A minibinder against bacterial TsaE, swap by swap

We start with a 77-residue minibinder that lays one strand alongside a strand of its target, the bacterial tRNA threonylcarbamoyladenosine biosynthesis protein TsaE. Every structure and binding outcome here comes from computation, with nothing measured in an assay.

The target sequence: MDQSSETRSPQQTVETARAFAASIRPGDVIALSGPLGAGKTLFARGVIAALQGGLDTFQGSPTFALVQEYLTAAFPVYHFDFYRIRNARELFDIGWDEYCSGRAVCIVEWAERFPEVLPGHTRWVTFEITGDELRVIRFSQPGQRGL

The starting binder: MRFEKIMTLNIKGTKIKVELIDDDSVQVTFGKDKKEILKIKDGEVEFSVKGYRIRVDISRLNGNIVRDRREVFRDDE

A model of the two together, with the target as the first chain:
Amino acid sequence: MDQSSETRSPQQTVETARAFAASIRPGDVIALSGPLGAGKTLFARGVIAALQGGLDTFQGSPTFALVQEYLTAAFPVYHFDFYRIRNARELFDIGWDEYCSGRAVCIVEWAERFPEVLPGHTRWVTFEITGDELRVIRFSQPGQRGL
Amino acid sequence: MRFEKIMTLNIKGTKIKVELIDDDSVQVTFGKDKKEILKIKDGEVEFSVKGYRIRVDISRLNGNIVRDRREVFRDDE
């Protein structure tokens, strides 16, 4: 049973991310799927800002980092971008299995590139572009692969 | 002498430990024995291991580490 939100602006994507963040628990893996420019990075930043107590320090600039760690009061948050990963071995080379095996929260862009590395409790968030600033964001149940 | 541990990570099987040793310097331990002392520049230290570049953001407020962000990049210069 999936839920969805329509967003009409980047600001609404951030608001949707903040609402979603309220349901995040230690150990969650959040898989973001969708085409380039669909709002995955903006959503990820919105979630991280909410977990850090609403501090919106959005950088705006693209980064080439394979993984970034953010500290919150309760748990570390790891932001991965699988688009830049060359193969599943590279994920393990940089410590994927250690990052997502405890209380940490992992937010994974382009997660559909390596679904085999994701745990069964992965929460999928799927993005569609439906117009210039129009998006549909779908939230799947735990253990279900999002489309 | 005890050092304040900032972080640990694994890169390609090499365990890395970063410890604050004074106000301006960290010690980075690679595996069991290899150690380097790095100056903190503009709140950052940066080092490479096995083809990856690691950047660690470090700052202090009231004697505590406040910004302990870590990023991992390919060393693709």
């Amino acid at each position: 049973m999936d839920q969805s939100s329509e967003t009409r602006s980047p600001q609404q994507t951030v608001e949707t991310a903040r609402a979603f963040a309220a349901s995040i628990r230690p150990g969650d893996v959040i898989a973001l799927s969708g085409p380039l420019g669909a709002g995955k990075t903006l959503f990820a930043r919105g979630v991280i800002a909410a977990l850090q107590g609403g501090l919106d320090t959005f950088q705006g600039s693209p980064t080439f980092a394979l993984v970034q760690e953010y500290l919150t009061a309760a748990f570390p948050v790891y932001h991965f971008d699988f688009y830049r990963i060359r193969n599943a071995r590279e994920l393990f080379d940089i410590g994927w299995d250690e990052y997502c095996s405890g209380r940490a929260v992992c937010i994974v862009e382009w997660a559909e590139r390596f679904p085999e590395v994701l745990p069964g409790h992965t929460r999928w968030v799927t993005f569609e572009i439906t117009g210039d600033e129009l998006r549909v964001i779908r939230f799947s149940q735990p253990g279900q692969r999002g489309l | 002498m005890r050092f304040e541990k900032i972080m640990t990570l694994n890169i390609k099987g090499t365990k890395i430990k970063v410890e604050l040793i004074d106000d301006d310097s960290v010690q980075v331990t690679f595996g069991k024995d290899k150690k380097e002392i790095l100056k903190i520049k503009d709140g950052e230290v940066e080092f490479s291991v096995k083809g990856y570049r690691i950047r660690v953001d470090i700052s202090r407020l009231n004697g505590n580490i406040v910004r302990d962000r870590r990023e991992v990049f390919r060393d693709d210069e």

Binder R70 and V72 pair their backbones with target E69, V67 and L66. Beside that seam, binder I11 and Y52 rest against target I94, while binder R74 and D76 form salt bridges with target E90 and R86. Each variant is compared with the parent, the best design so far.

We begin with R to E at position 74. Besides bridging to target E90, this arginine lies against R86 and hydrogen-bonds to the R84 backbone. Predicted binding is much weaker, and no reliable pose emerges. Glutamate probably repels E90, and it cannot donate that hydrogen bond.

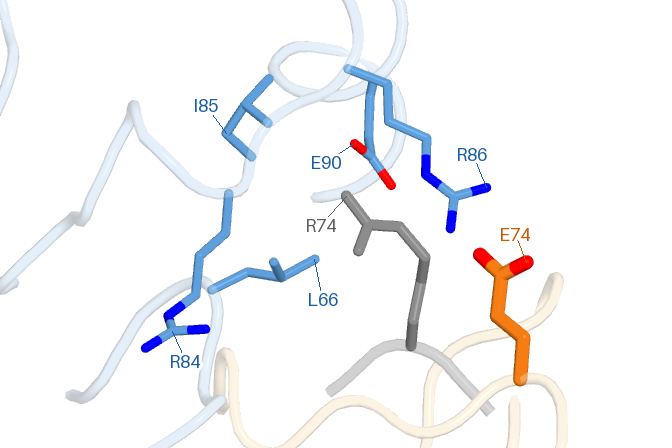
R to E at 74, overlaid on the parent's pose near target R84, R86 and E90, with the old side chain gray, the new orange and the target blue. Each close-up shows one of several predicted models, with close polar atoms joined by dashes; the text counts only contacts that most of the models share.

The same arginine is next swapped R to M at position 74. Computed binding goes down, again without a dependable pose. Methionine is long but neutral, which suggests that length cannot replace the polar contacts.

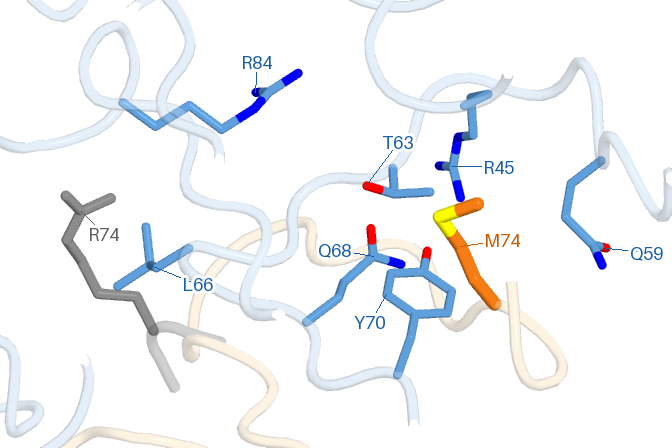
R to M at 74, overlaid on the parent's pose, with target L66, Q68 and R84.

Now take R to Q at position 70 with E to D at position 71. The arginine forms a salt bridge with target E69; the glutamate touches A65 and hydrogen-bonds to Q68. Predicted affinity is far lower, and the binder's placement is uncertain. Lost charge or shorter reach could be responsible.

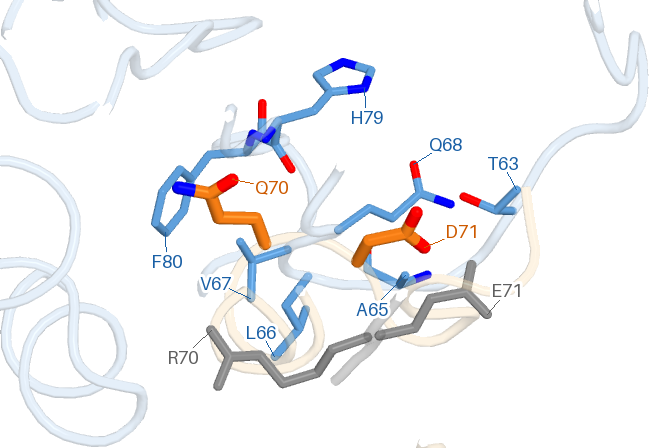
R to Q at 70 and E to D at 71, overlaid on the parent's pose, with target A65, V67 and Q68.

Next comes D to M at position 68, where aspartate sits against target L71. Predicted binding is greatly improved, and this becomes the parent. Methionine only grazes target E69 and L71, but binder R67 now meets L71 and binder R69 meets both, while binder N10 loses a hydrogen bond to target E98. Removing a negative charge near that leucine and glutamate may let the neighbors settle.

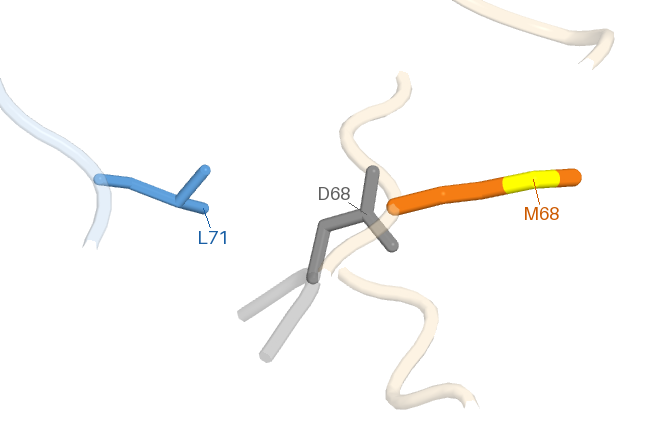
D to M at 68, beside target L71.

Consider I to H at position 11, whose isoleucine contacts target I94. Computed binding drops sharply, leaving no trustworthy pose. A polar ring is probably a poor partner for that hydrophobic side chain.

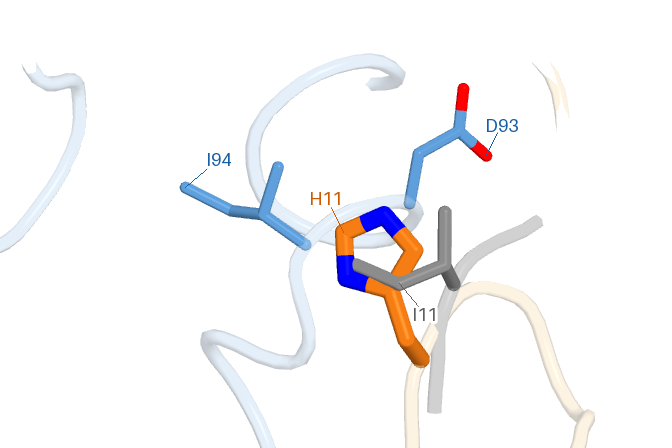
I to H at 11, near target D93 and I94.

With R to Y at position 69, we replace an arginine lying against target E69 and L71. Predicted binding is much weaker. Tyrosine merely brushes E69 and leaves L71, although binder V72 gains contact with target I94. A stiff, neutral ring seems unable to serve both of the arginine's partners.

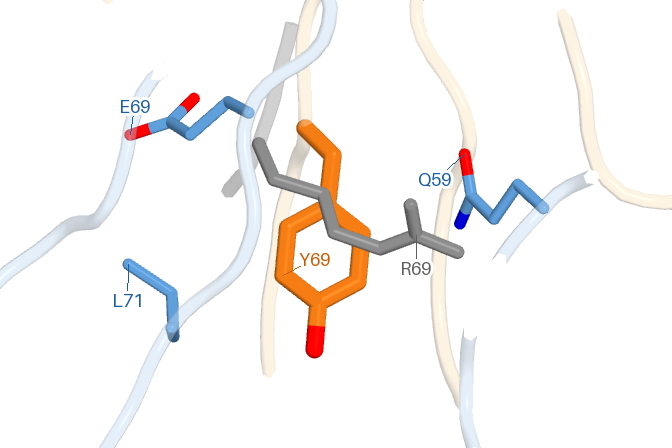
R to Y at 69, with target Q59, E69 and L71.

The swap E to D at position 77 changes a terminal residue with no lasting target contact. Predicted binding is essentially unchanged, so the parent stays. Aspartate keeps the charge and only skims target F64.

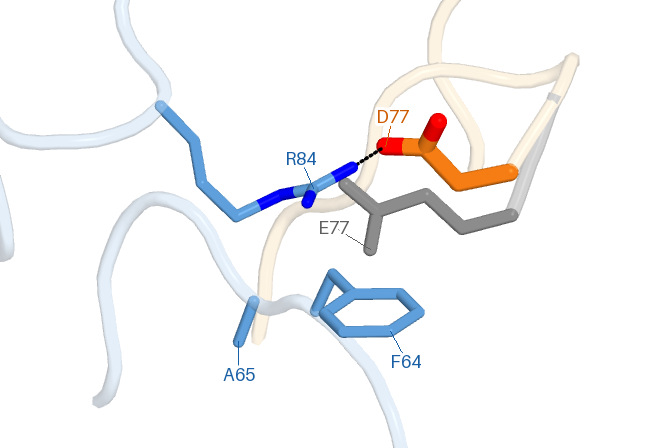
E to D at 77, with target F64, A65 and R84.

Another variant pairs M to R at position 7 with R to K at position 74. The methionine grazes target E69; the arginine touches L66, R84, R86 and E90. Predicted affinity is much lower. Binder R7 gains a salt bridge to target E69, and K74 keeps the one to E90 but no longer lies against R86. Binder Y52 also lets go of target E90. Those losses may outweigh the new bridge, though neither swap is tested alone.

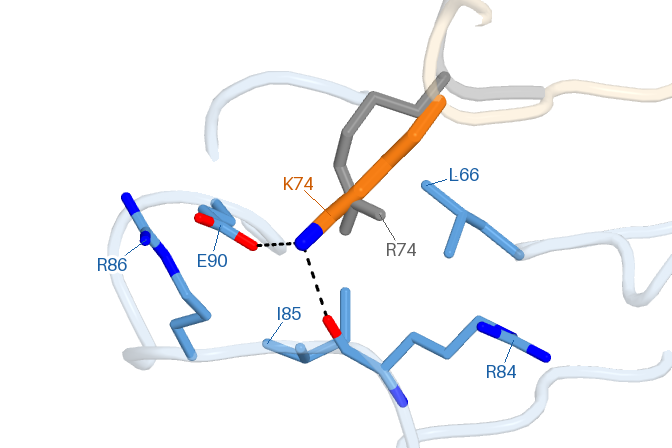
R to K at 74, with target L66, R84, R86 and E90.

Then R to K at position 74 returns with E to L at position 71, where glutamate hydrogen-bonds to target Q68. Computed binding goes down. Leucine touches Q68 without that bond, and the same contacts with target R86 and E90 vanish. The repetition suggests that lysine imperfectly replaces arginine's broad, flat tip.

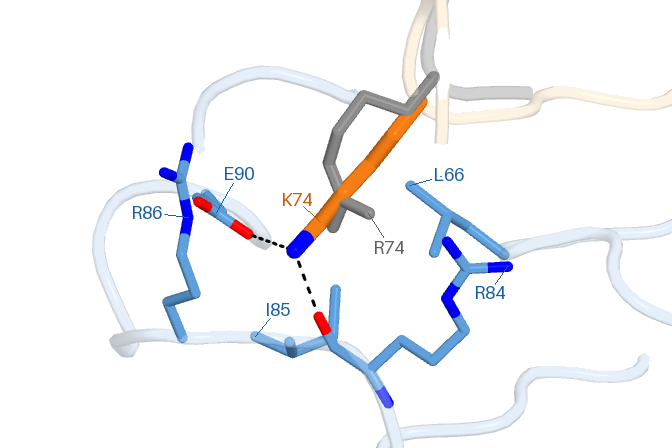
R to K at 74 in this variant, with target R84, R86 and E90.

We turn to N to E at position 10 with I to F at position 11. The asparagine lightly touches target D93, I94, G95 and E98; the isoleucine rests on I94. Predicted binding is severely reduced, with no convincing pose. Added negative charge near two acids could be at fault, as could the bulkier ring.

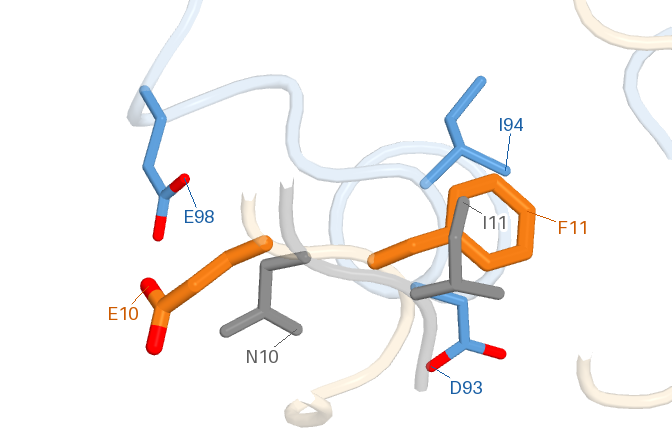
N to E at 10 and I to F at 11, overlaid on the parent's pose, with target D93, I94 and E98.

Here is R to M at position 67 with M to K at position 68. The arginine leans on target L71, and the methionine grazes E69 and L71. Predicted binding is weaker. Both new residues hardly reach L71, binder R69 loses it, and binder R70 loses contact with target Y99. This end of the strand appears to loosen, through either swap or both.

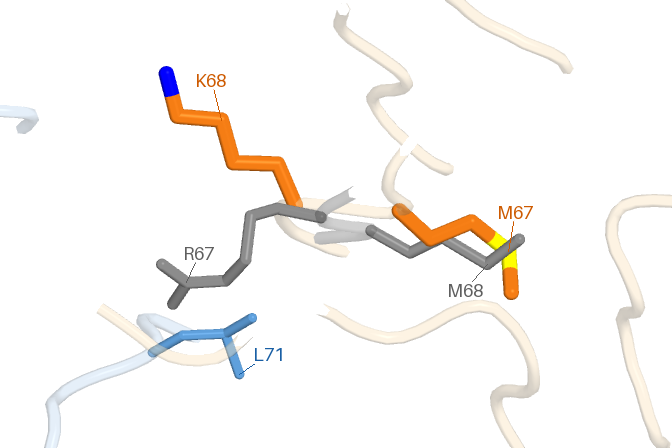
R to M at 67 and M to K at 68, beside target L71, with the parent overlaid on the new pose.

Near the amino terminus, R to K at position 2 replaces a residue that just brushes target T72. Predicted affinity is about the same, and the parent stays. Lysine makes no lasting contact, so little seems at stake.

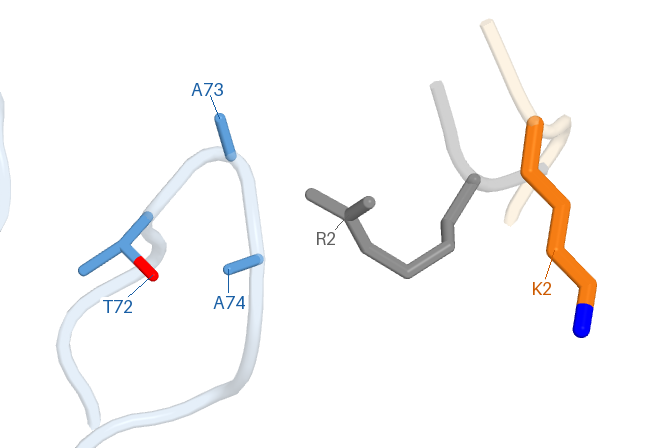
R to K at 2, with target T72, A73 and A74.

Now comes R to K at position 70, where arginine has backbone bonds and a salt bridge to target E69 and touches Y99. Predicted binding is reduced. Lysine keeps all these contacts, so they do not explain the decline.

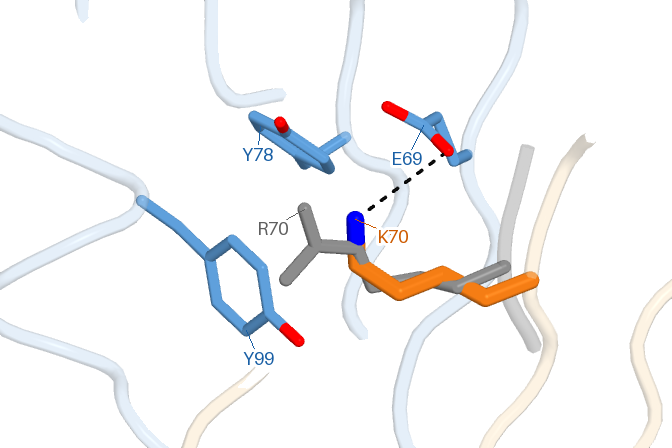
R to K at 70, with target E69, Y78 and Y99.

For R to L at position 69, recall that the arginine spans target E69 and L71. Computed binding falls steeply. Leucine holds E69 but, like tyrosine, loses L71. Arginine's reach and positive charge may both matter.

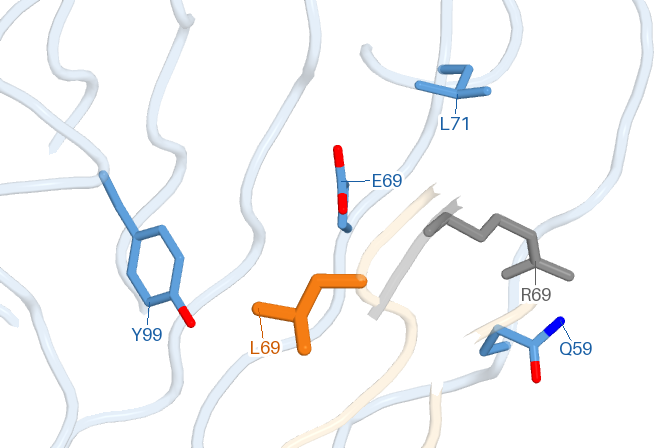
R to L at 69, with target E69, L71 and Y99.

Next door to the central arginine, E to R at position 71 replaces the glutamate bonded to target Q68. Predicted binding is roughly unchanged, and we keep the parent. Arginine touches Q68 without the hydrogen bond, suggesting that neither bond nor negative charge is essential.

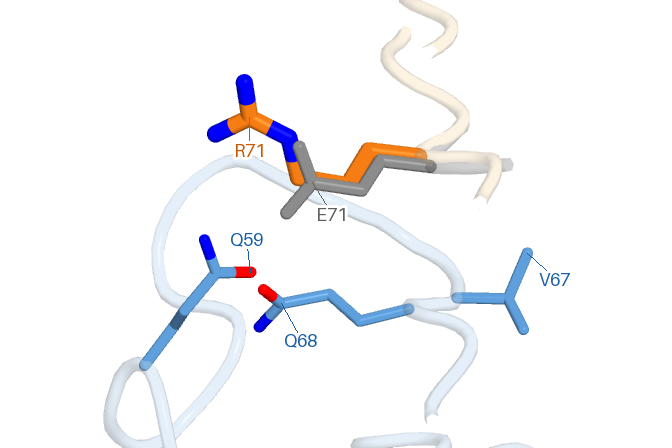
E to R at 71, with target Q59, V67 and Q68.

We move to D to Q at position 57 with R to N at position 67. The aspartate has no persistent target contact, while the arginine touches target L71. Predicted binding is stronger, giving a new parent. Glutamine stays clear of the target and asparagine keeps L71, so the contacts reveal neither the cause nor which swap helps.

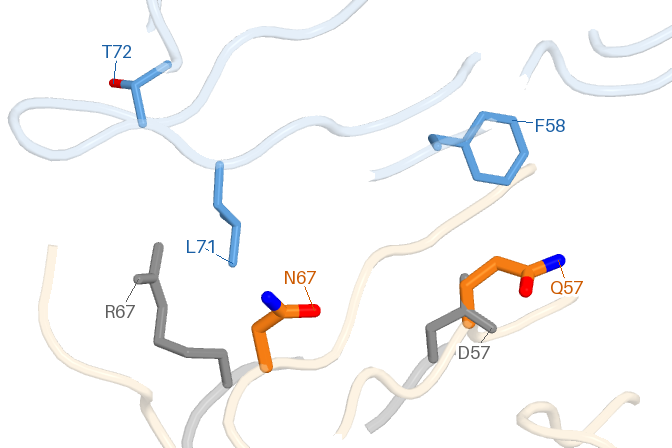
D to Q at 57 and R to N at 67, with target F58, L71 and T72.

Take I to F at position 11 with F to N at position 73. The isoleucine meets target I94, and the phenylalanine covers F64 and A65. Predicted affinity is lower. Binder F11 still meets I94, while N73 trades the nonpolar contacts for a hydrogen bond to the target F64 backbone. That trade is a plausible cost, though F11 may contribute.

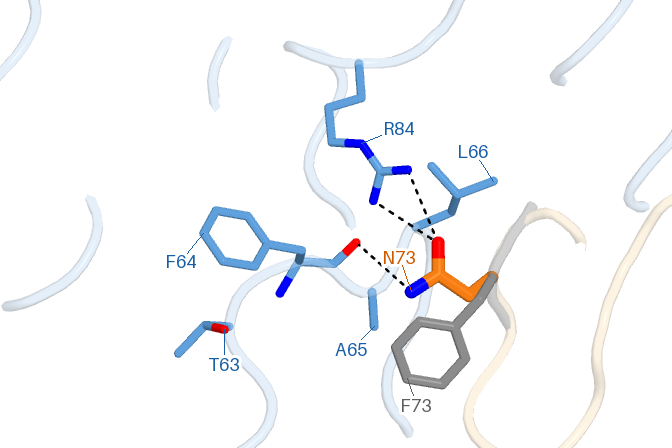
F to N at 73, with target F64, A65 and L66.

In M to L at position 1, the outgoing methionine has a backbone hydrogen bond to target A73 and touches F75. Computed binding goes up, and the variant becomes the parent. Leucine only grazes A73, so the contacts leave this gain unexplained.

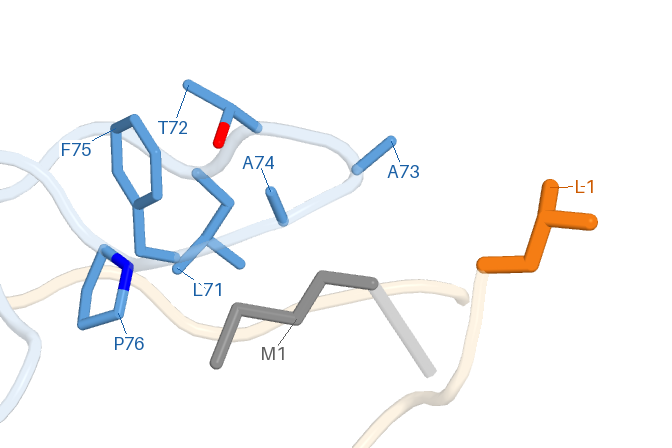
M to L at 1, with target A73 and F75.

That variant is the best overall, carrying L1, Q57, N67 and M68. Its predicted binding is much stronger than the starting design's, and its interface is modelled with confidence.

The final binder: LRFEKIMTLNIKGTKIKVELIDDDSVQVTFGKDKKEILKIKDGEVEFSVKGYRIRVQISRLNGNIVNMRREVFRDDE

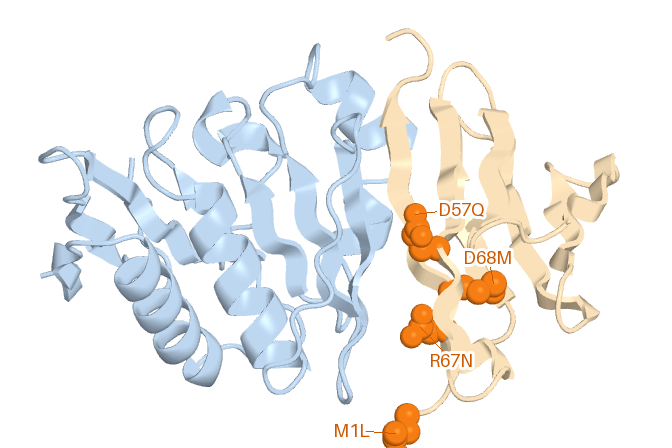
The final complex, with the target pale blue, the binder pale orange and changed side chains as orange spheres.

So what does TsaE want? The predictions favor keeping binder positions 70 and 72 paired with the target strand, and arginines at 69, 70 and 74: the first spanning target E69 and L71, the second bridging to E69, the third reaching R84 and E90. They favor isoleucine at binder position 11 against target I94, and probably an aromatic ring at 73 over target F64 and A65. Binder K12, Y52, V72 and D76 keep their main contacts but are never swapped.

Predicted binding also favors methionine over aspartate at binder position 68 and leucine at 1, while 2, 71 and 77 tolerate some change. The swaps to avoid are histidine at 11, an uncharged residue at 69, and an acidic or neutral one at 74. Even lysine, which keeps the charge, falls short at 70 and perhaps at 74.